A minibinder against an HNH nuclease domain-containing protein from Vibrio parahaemolyticus

The target is an HNH nuclease domain-containing protein from Vibrio parahaemolyticus, possibly represented here by a single domain. Its binding site lies mostly toward the C-terminus, where helices bearing acidic side chains adjoin a loop of hydrophobic and basic residues. The binder has 70 residues in three helices. All structures and binding effects described here are computed, and none has been measured in the laboratory.

Target sequence: MRWEHNKAHSYRLAKNIIKKTGQCRPKNVAAHHIVSWKDIRAAKSRMRLSAFRIDIDSAENGVFLPRWNKHVPHSQMVQAYSHSCIHTSFYYLNVEHLLENTIAQDADREDIVEVLEDIGDDLKMGIFPITRKIRANEIAV

Starting binder sequence: SMNEEREGDVKHWVAQQLVGVNLSSEQRRRLRGIVADYLEIARNPKLRDAAFEKMRDEVEALIAEARRQQ

Predicted structure:
Amino acid sequence: MRWEHNKAHSYRLAKNIIKKTGQCRPKNVAAHHIVSWKDIRAAKSRMRLSAFRIDIDSAENGVFLPRWNKHVPHSQMVQAYSHSCIHTSFYYLNVEHLLENTIAQDADREDIVEVLEDIGDDLKMGIFPITRKIRANEIAV
Amino acid sequence: SMNEEREGDVKHWVAQQLVGVNLSSEQRRRLRGIVADYLEIARNPKLRDAAFEKMRDEVEALIAEARRQQ
Repeated sequence: MRWEHNKAHSYRLAKNIIKKTGQCRPKNVAAHHIVSWKDIRAAKSRMRLSAFRIDIDSAENGVFLPRWNKHVPHSQMVQAYSHSCIHTSFYYLNVEHLLENTIAQDADREDIVEVLEDIGDDLKMGIFPITRKIRANEIAV
Repeated sequence: SMNEEREGDVKHWVAQQLVGVNLSSEQRRRLRGIVADYLEIARNPKLRDAAFEKMRDEVEALIAEARRQQ
């Protein structure tokens, strides 16, 4: 059952992204669920999307990312993380915290959609936090 | 490449600054712009150090603004 659901969810998400943007699917991408449909670490985040009537497979919860590290930098999203590197505990925690903080500020559905879009944009910019640490004094200039 | 590694380190540093900070959508758009400007200017090695200092100052100011609003 899970393997059949994996194909269905990924396919539906990709279809919804294409429909919303009107753009062809880029080569060498995966359709990434910002809030995961299956990972136990996203369970609270799934409940929050459901409370705001946001379908887990809606375009608002999706972003195309390069599928593997070998596709980075990707020609259409030169700064994006690869889908293969972002499934860290910090990713799930940071998504959860952003949703919690937004809800705590008396959010409506549009505010939640906006946060999801911001997370997607930060992922494509390679700046969404997926790890706890890099020190500025270790950056080569 | 060395340039890709440097850009990755800067982006990771920026990402770390966001942890535990509640930025508005407008602030996140500003942040992405600050980073994009750095990446463009830093292509020129002569400008890279100054661009990094400017970017760091702008990111830190944005984070401080967001923390005052929490």

Every mutation is in the binder and is made on the current lead, initially the starting design.

Variant 1. R28Y replaces a helix 2 arginine that lies against target L98 and D118 and forms a salt bridge with D122. If this mutation were made, binding would probably be severely compromised. No reliable complex emerges. Tyrosine cannot pair with a carboxylate as arginine does, and its rigid ring may fit this acidic patch poorly.

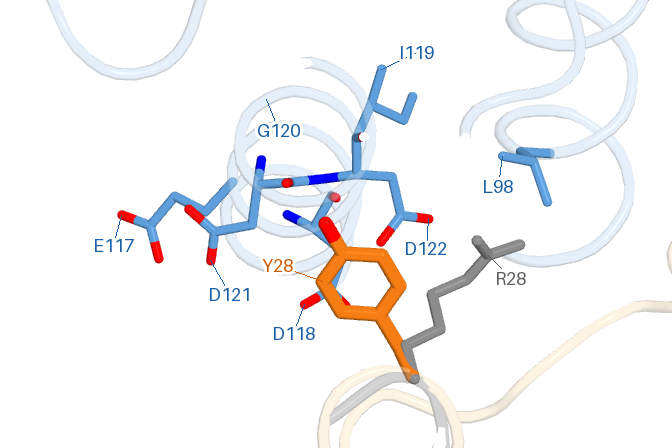
R28Y overlaid on the lead's pose near target L98, D118 and D122, with the old side chain gray, the new one orange and target residues blue. These views use one predicted model apiece and draw its polar contacts as dashes; some don't hold up in repeat predictions, and the text doesn't count them.

Variant 2. F52L changes a helix 3 phenylalanine that rests on target I139. Computed binding is essentially unaltered, and the lead is retained. Leucine only grazes I139, and binder D9 also loses contact with that residue, suggesting that this packing contributes little.

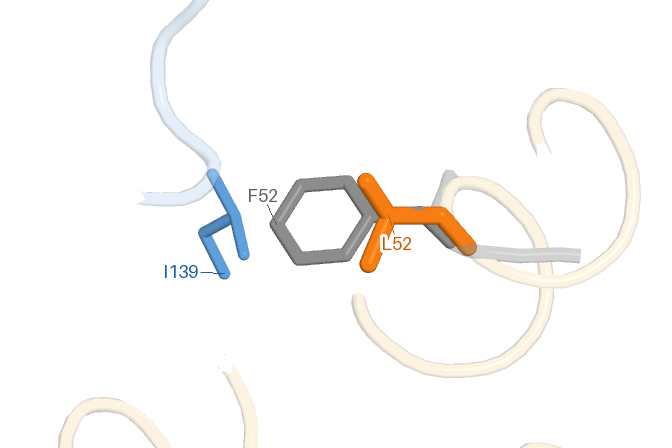
F52L beside target I139.

Variant 3. D9M+R28Y+R32G+R56Y alters all three helices. Binder D9 touches target I139, R28 pairs with D122, and R56 brushes A136, while R32 forms salt bridges with D118, D121 and D122 and lies against M125. The combination greatly weakens predicted binding. The variant has no well-defined placement on the target. R28Y alone has the same effect, so the other mutations cannot be judged, although glycine would remove all of the charge pairing at position 32.

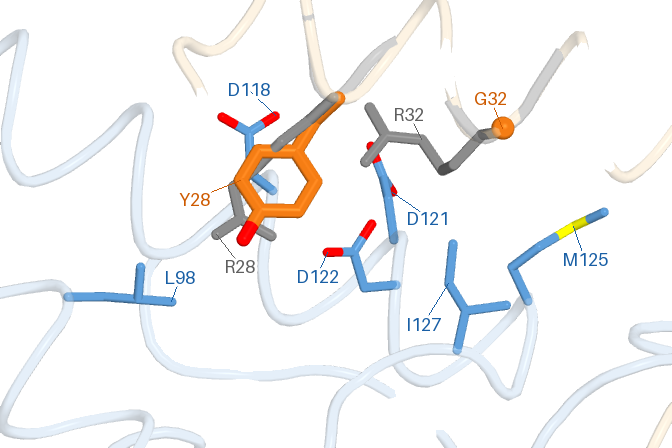
R32G and R28Y overlaid on the lead's pose near target D118, D121, D122 and M125.

Variant 4. In E4L+K11I+Q16Y+S25K, the original E4 touches target P73, and K11 hydrogen-bonds to Q79 and its backbone while lying across G126 and I127. Binder Q16 hydrogen-bonds to the backbone of target R132, and S25 to D118. The variant is expected to fall far short of the current lead. Its binding mode is unresolved. Disrupted hydrogen bonding is a plausible cause, but no single mutation can be blamed.

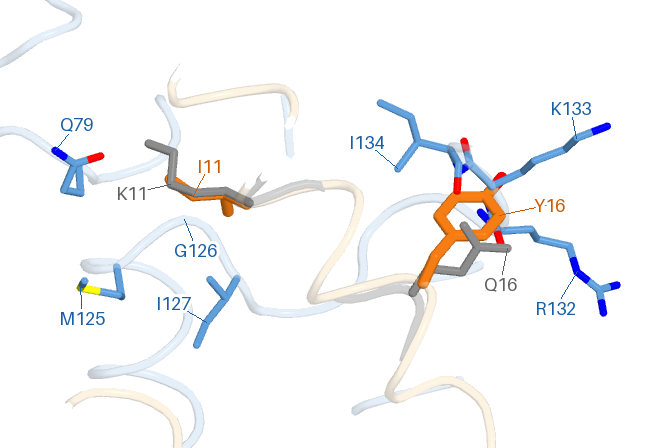
K11I and Q16Y overlaid on the lead's pose near target Q79, G126, I127 and R132.

Variant 5. D49L replaces a helix 3 aspartate in contact with target V141. Modelled binding strength seems lower than for the current lead. Despite being hydrophobic, leucine scarcely reaches V141, and binder D9 leaves I139. The weaker V141 contact may contribute, but these small changes do not fully explain the result.

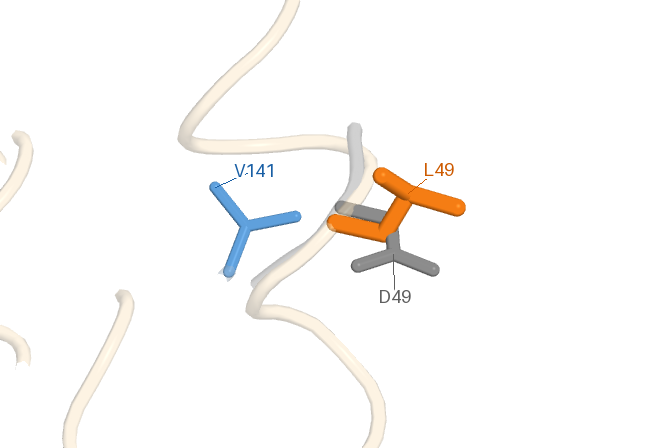
D49L beside target V141.

Variant 6. H12I changes a helix 1 histidine that sits against target I134. With this mutation, binding would probably be badly impaired. The complex can no longer be modelled reliably. A branched aliphatic side chain may be a poor substitute for the flat, polar imidazole beside this loop.

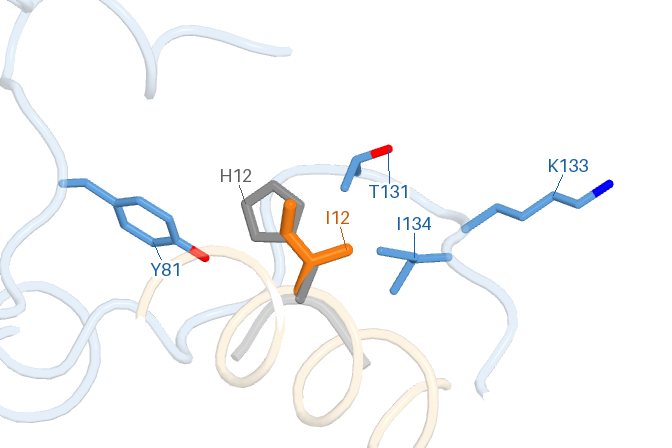
H12I overlaid on the lead's pose near target Y81, T131 and I134.

Variant 7. R56P affects a helix 3 arginine that makes only glancing contact with target A136. The computed result is much weaker binding, with no dependable pose. Proline lacks a backbone amide hydrogen and disrupts helices, so damage to the binder's fold is a likelier cause than loss of so minor a contact.

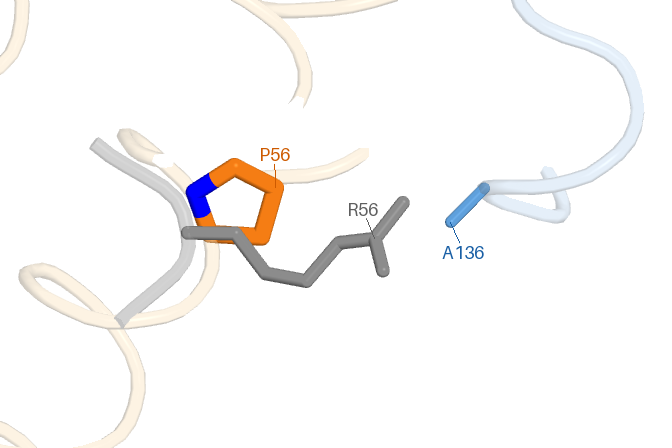
R56P overlaid on the lead's pose near target A136.

Variant 8. K11V replaces the helix 1 lysine that crosses target G126 and I127 to hydrogen-bond with Q79. It sharply weakens predicted binding and leaves the binder's placement uncertain. Valine has neither the reach nor the amino group of lysine, and both are probably needed to engage Q79.

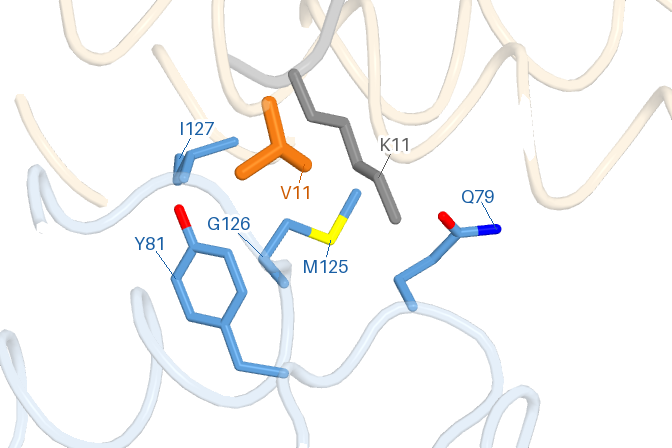
K11V overlaid on the lead's pose near target Q79, G126 and I127.

Variant 9. E7Q+K11M+A15M+Q16K changes helix 1 alone. Binder E7 skims target Q79, K11 hydrogen-bonds to it, A15 nestles against I127 and P129, and Q16 bonds to the R132 backbone. This variant is expected to bind far less well than the current lead. No credible complex is obtained. Methionine cannot donate the hydrogen bonds of K11 and may be too large at position 15, but these effects are not separated.

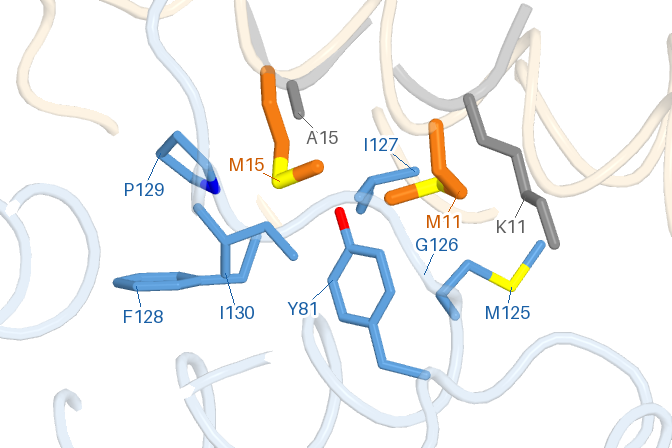
A15M and K11M overlaid on the lead's pose near target G126, I127 and P129.

Variant 10. E7L replaces the helix 1 glutamate at the fringe of target Q79. Predicted binding strength is far lower than for the current lead, and the pose is undetermined. The faint original contact does not explain so large an effect. One possibility is that E7 helps position binder K11, a helical turn away.

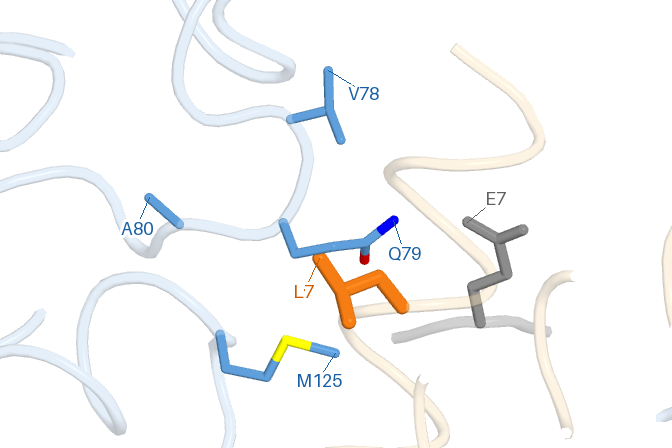
E7L overlaid on the lead's pose near target V78, Q79 and A80.

Variant 11. A15Y enlarges the helix 1 alanine that faces target I127 and P129. Binding would probably suffer greatly. The binder finds no consistent position on the target. Alanine appears to let the helix approach the loop closely, leaving too little room for an aromatic ring.

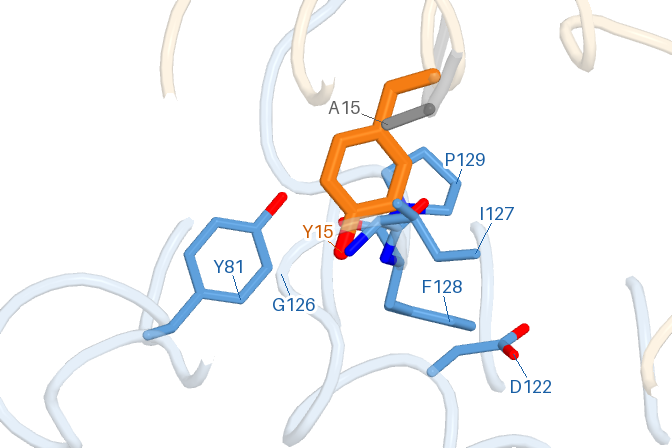
A15Y overlaid on the lead's pose near target I127, F128 and P129.

Variant 12. E4Q neutralizes a glutamate near the start of helix 1 that contacts target P73. Computed binding is tighter, and this variant becomes the current lead. Glutamine has only marginal contact with P73, so the contacts do not account for the gain. Removing a negative charge might act indirectly.

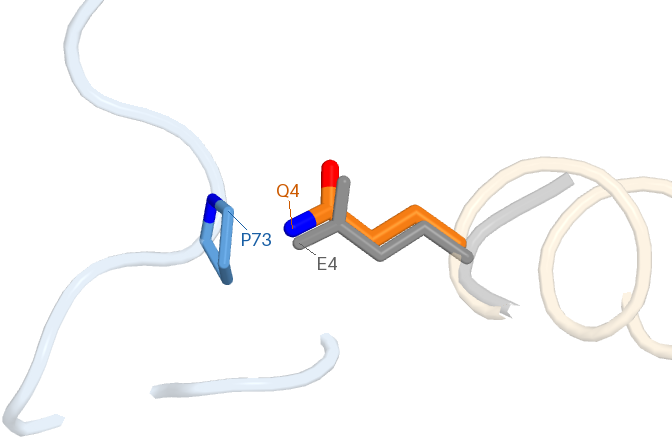
E4Q beside target P73.

Variant 13. F52I replaces the helix 3 phenylalanine, which in the current lead touches target I139 and V141. The mutation weakens predicted binding. Isoleucine keeps only the V141 contact, although binder R6 gains a hydrogen bond to the V141 backbone and V35 reaches I127. Since leucine is tolerated here with little I139 contact, the penalty may reflect how a beta-branched side chain fits the helix.

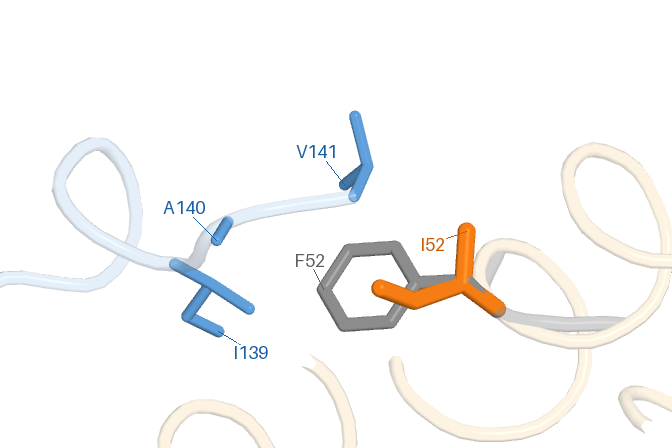
F52I beside target I139, A140 and V141.

Variant 14. H12F changes the histidine against target I134 to a nonpolar aromatic residue. The variant is expected to fall short of the current lead. Phenylalanine still contacts I134, and the predicted loss is milder than with isoleucine. A flat ring therefore seems helpful, with the smaller size or polarity of histidine adding a further advantage.

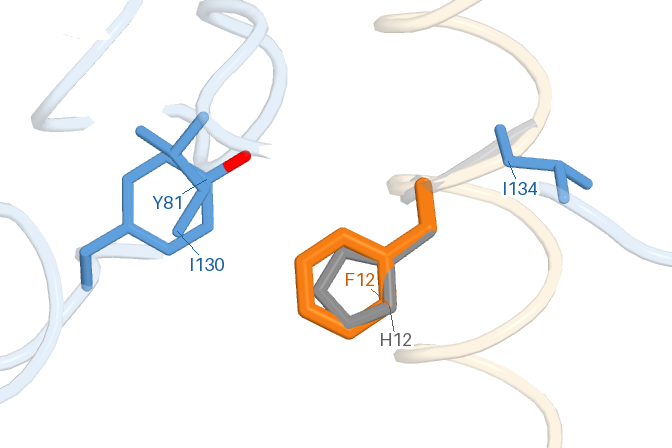
H12F beside target Y81, I130 and I134.

Variant 15. L31M replaces a helix 2 leucine that packs against target I127. Modelled binding strength seems higher than for the current lead, and the mutation is carried forward alongside E4Q. Methionine itself hardly touches I127, but binder L18 and V35 now do. Its flexibility may let these neighbours settle around the isoleucine.

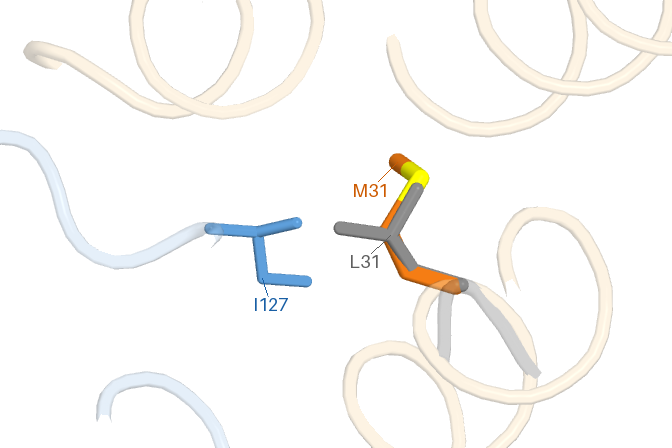
L31M beside target I127.

Variant 16. A15R places a long, charged side chain at the alanine facing target I127 and P129. Binding would probably be heavily compromised. As with tyrosine, no trustworthy pose is found. The similar outcomes of such different residues point to a lack of space.

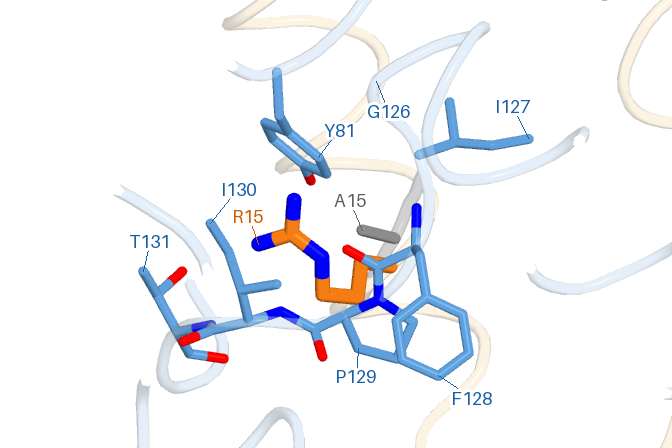
A15R overlaid on the lead's pose near target Y81, I127 and P129.

Variant 17. L18H+S25H+M31L+E53D includes a return to leucine at position 31. In the current lead, L18 rests on target I127, M31 grazes it, S25 touches E114 and hydrogen-bonds to D118, and E53 has no persistent target contact. Computed binding is tighter, making this the new lead. Binder H18 hydrogen-bonds to the I127 backbone and packs against P129. H25 preserves the contacts of serine and adds packing on D118, L31 again sits against I127, and D53 stays clear of the target. The histidines plausibly improve the fit, but no mutation can be credited individually.

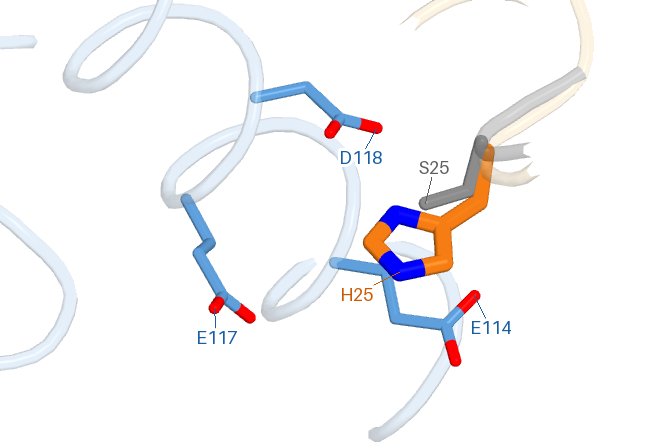
S25H beside target E114, E117 and D118.

Variant 18. K11A truncates the lysine that hydrogen-bonds to target Q79 and lies across G126 and I127. It greatly weakens predicted binding. Alanine makes only slight contact with Q79, M125, G126 and I127, and the hydrogen bonds are gone. Together with K11V, this suggests a need for a long side chain ending in a hydrogen-bond donor.

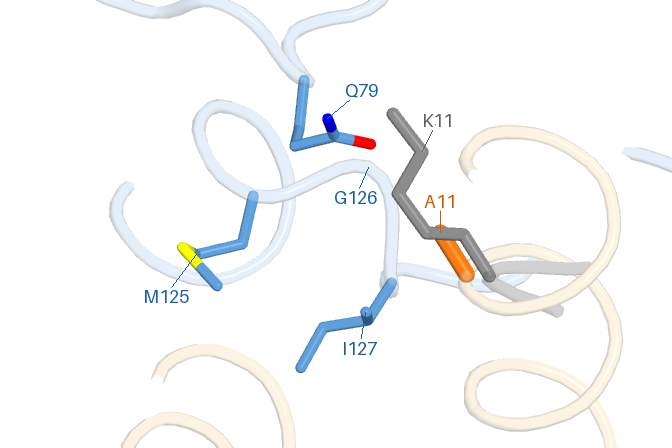
K11A beside target Q79, M125, G126 and I127.

Variant 19. R32K keeps the positive charge of the helix 2 arginine that bridges target D118, D121 and D122 and lies against M125. The variant is expected to fall well below the current lead, by a large margin. No reliable binding mode remains. Charge alone appears insufficient, perhaps because the broad guanidinium group can engage several carboxylates in a way that the compact amino group of lysine cannot.

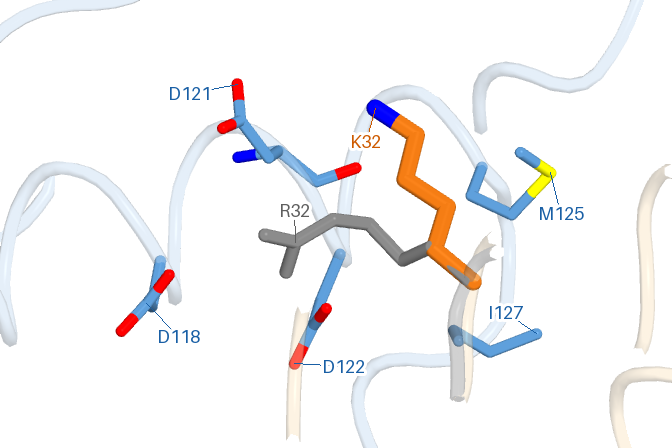
R32K overlaid on the lead's pose near target D118, D121, D122 and M125.

The best design overall is variant 17, which differs from the start by E4Q+L18H+S25H+E53D. It is predicted to bind far better than the starting design, and its interface is modelled with confidence.

Final binder sequence: SMNQEREGDVKHWVAQQHVGVNLSHEQRRRLRGIVADYLEIARNPKLRDAAFDKMRDEVEALIAEARRQQ

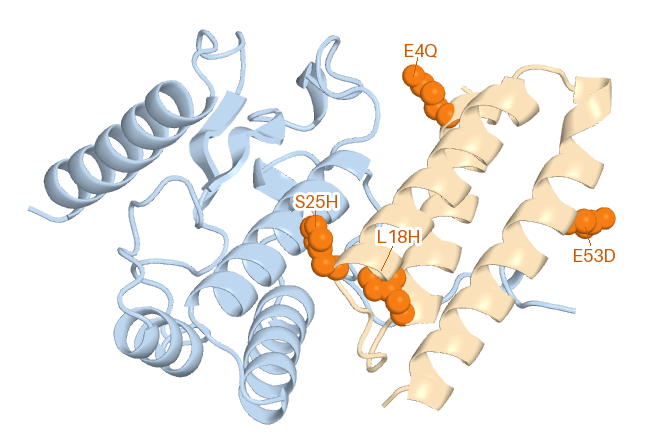
The final complex, with the target pale blue, the binder pale orange and side chains that differ from the start as orange spheres.

The predictions favor an interface carried by helices 1 and 2. On helix 2, arginines at positions 28 and 32 suit the acidic patch of target D118, D121 and D122, and even lysine is an inadequate substitute at 32. On helix 1, they favor lysine at 11 to reach target Q79, histidine at 12, and a small residue at 15 against I127 and P129. Binder V14, L31 and V35 surround target I127 with hydrophobic side chains, while V19 covers F90 and P129. Histidines at 18 and 25 supply hydrogen bonds to the I127 backbone and D118, although their benefit is seen only as part of a combined change. Glutamine is preferred to glutamate at position 4.

The predictions argue against bulk at position 15, nonpolar replacements at 7, 11 and 12, tyrosine at 28, and proline within helix 3. That helix makes no steady target contact in the final model, yet leucine at 49 and isoleucine at 52 are both disfavored in earlier leads, so peripheral positions also call for care.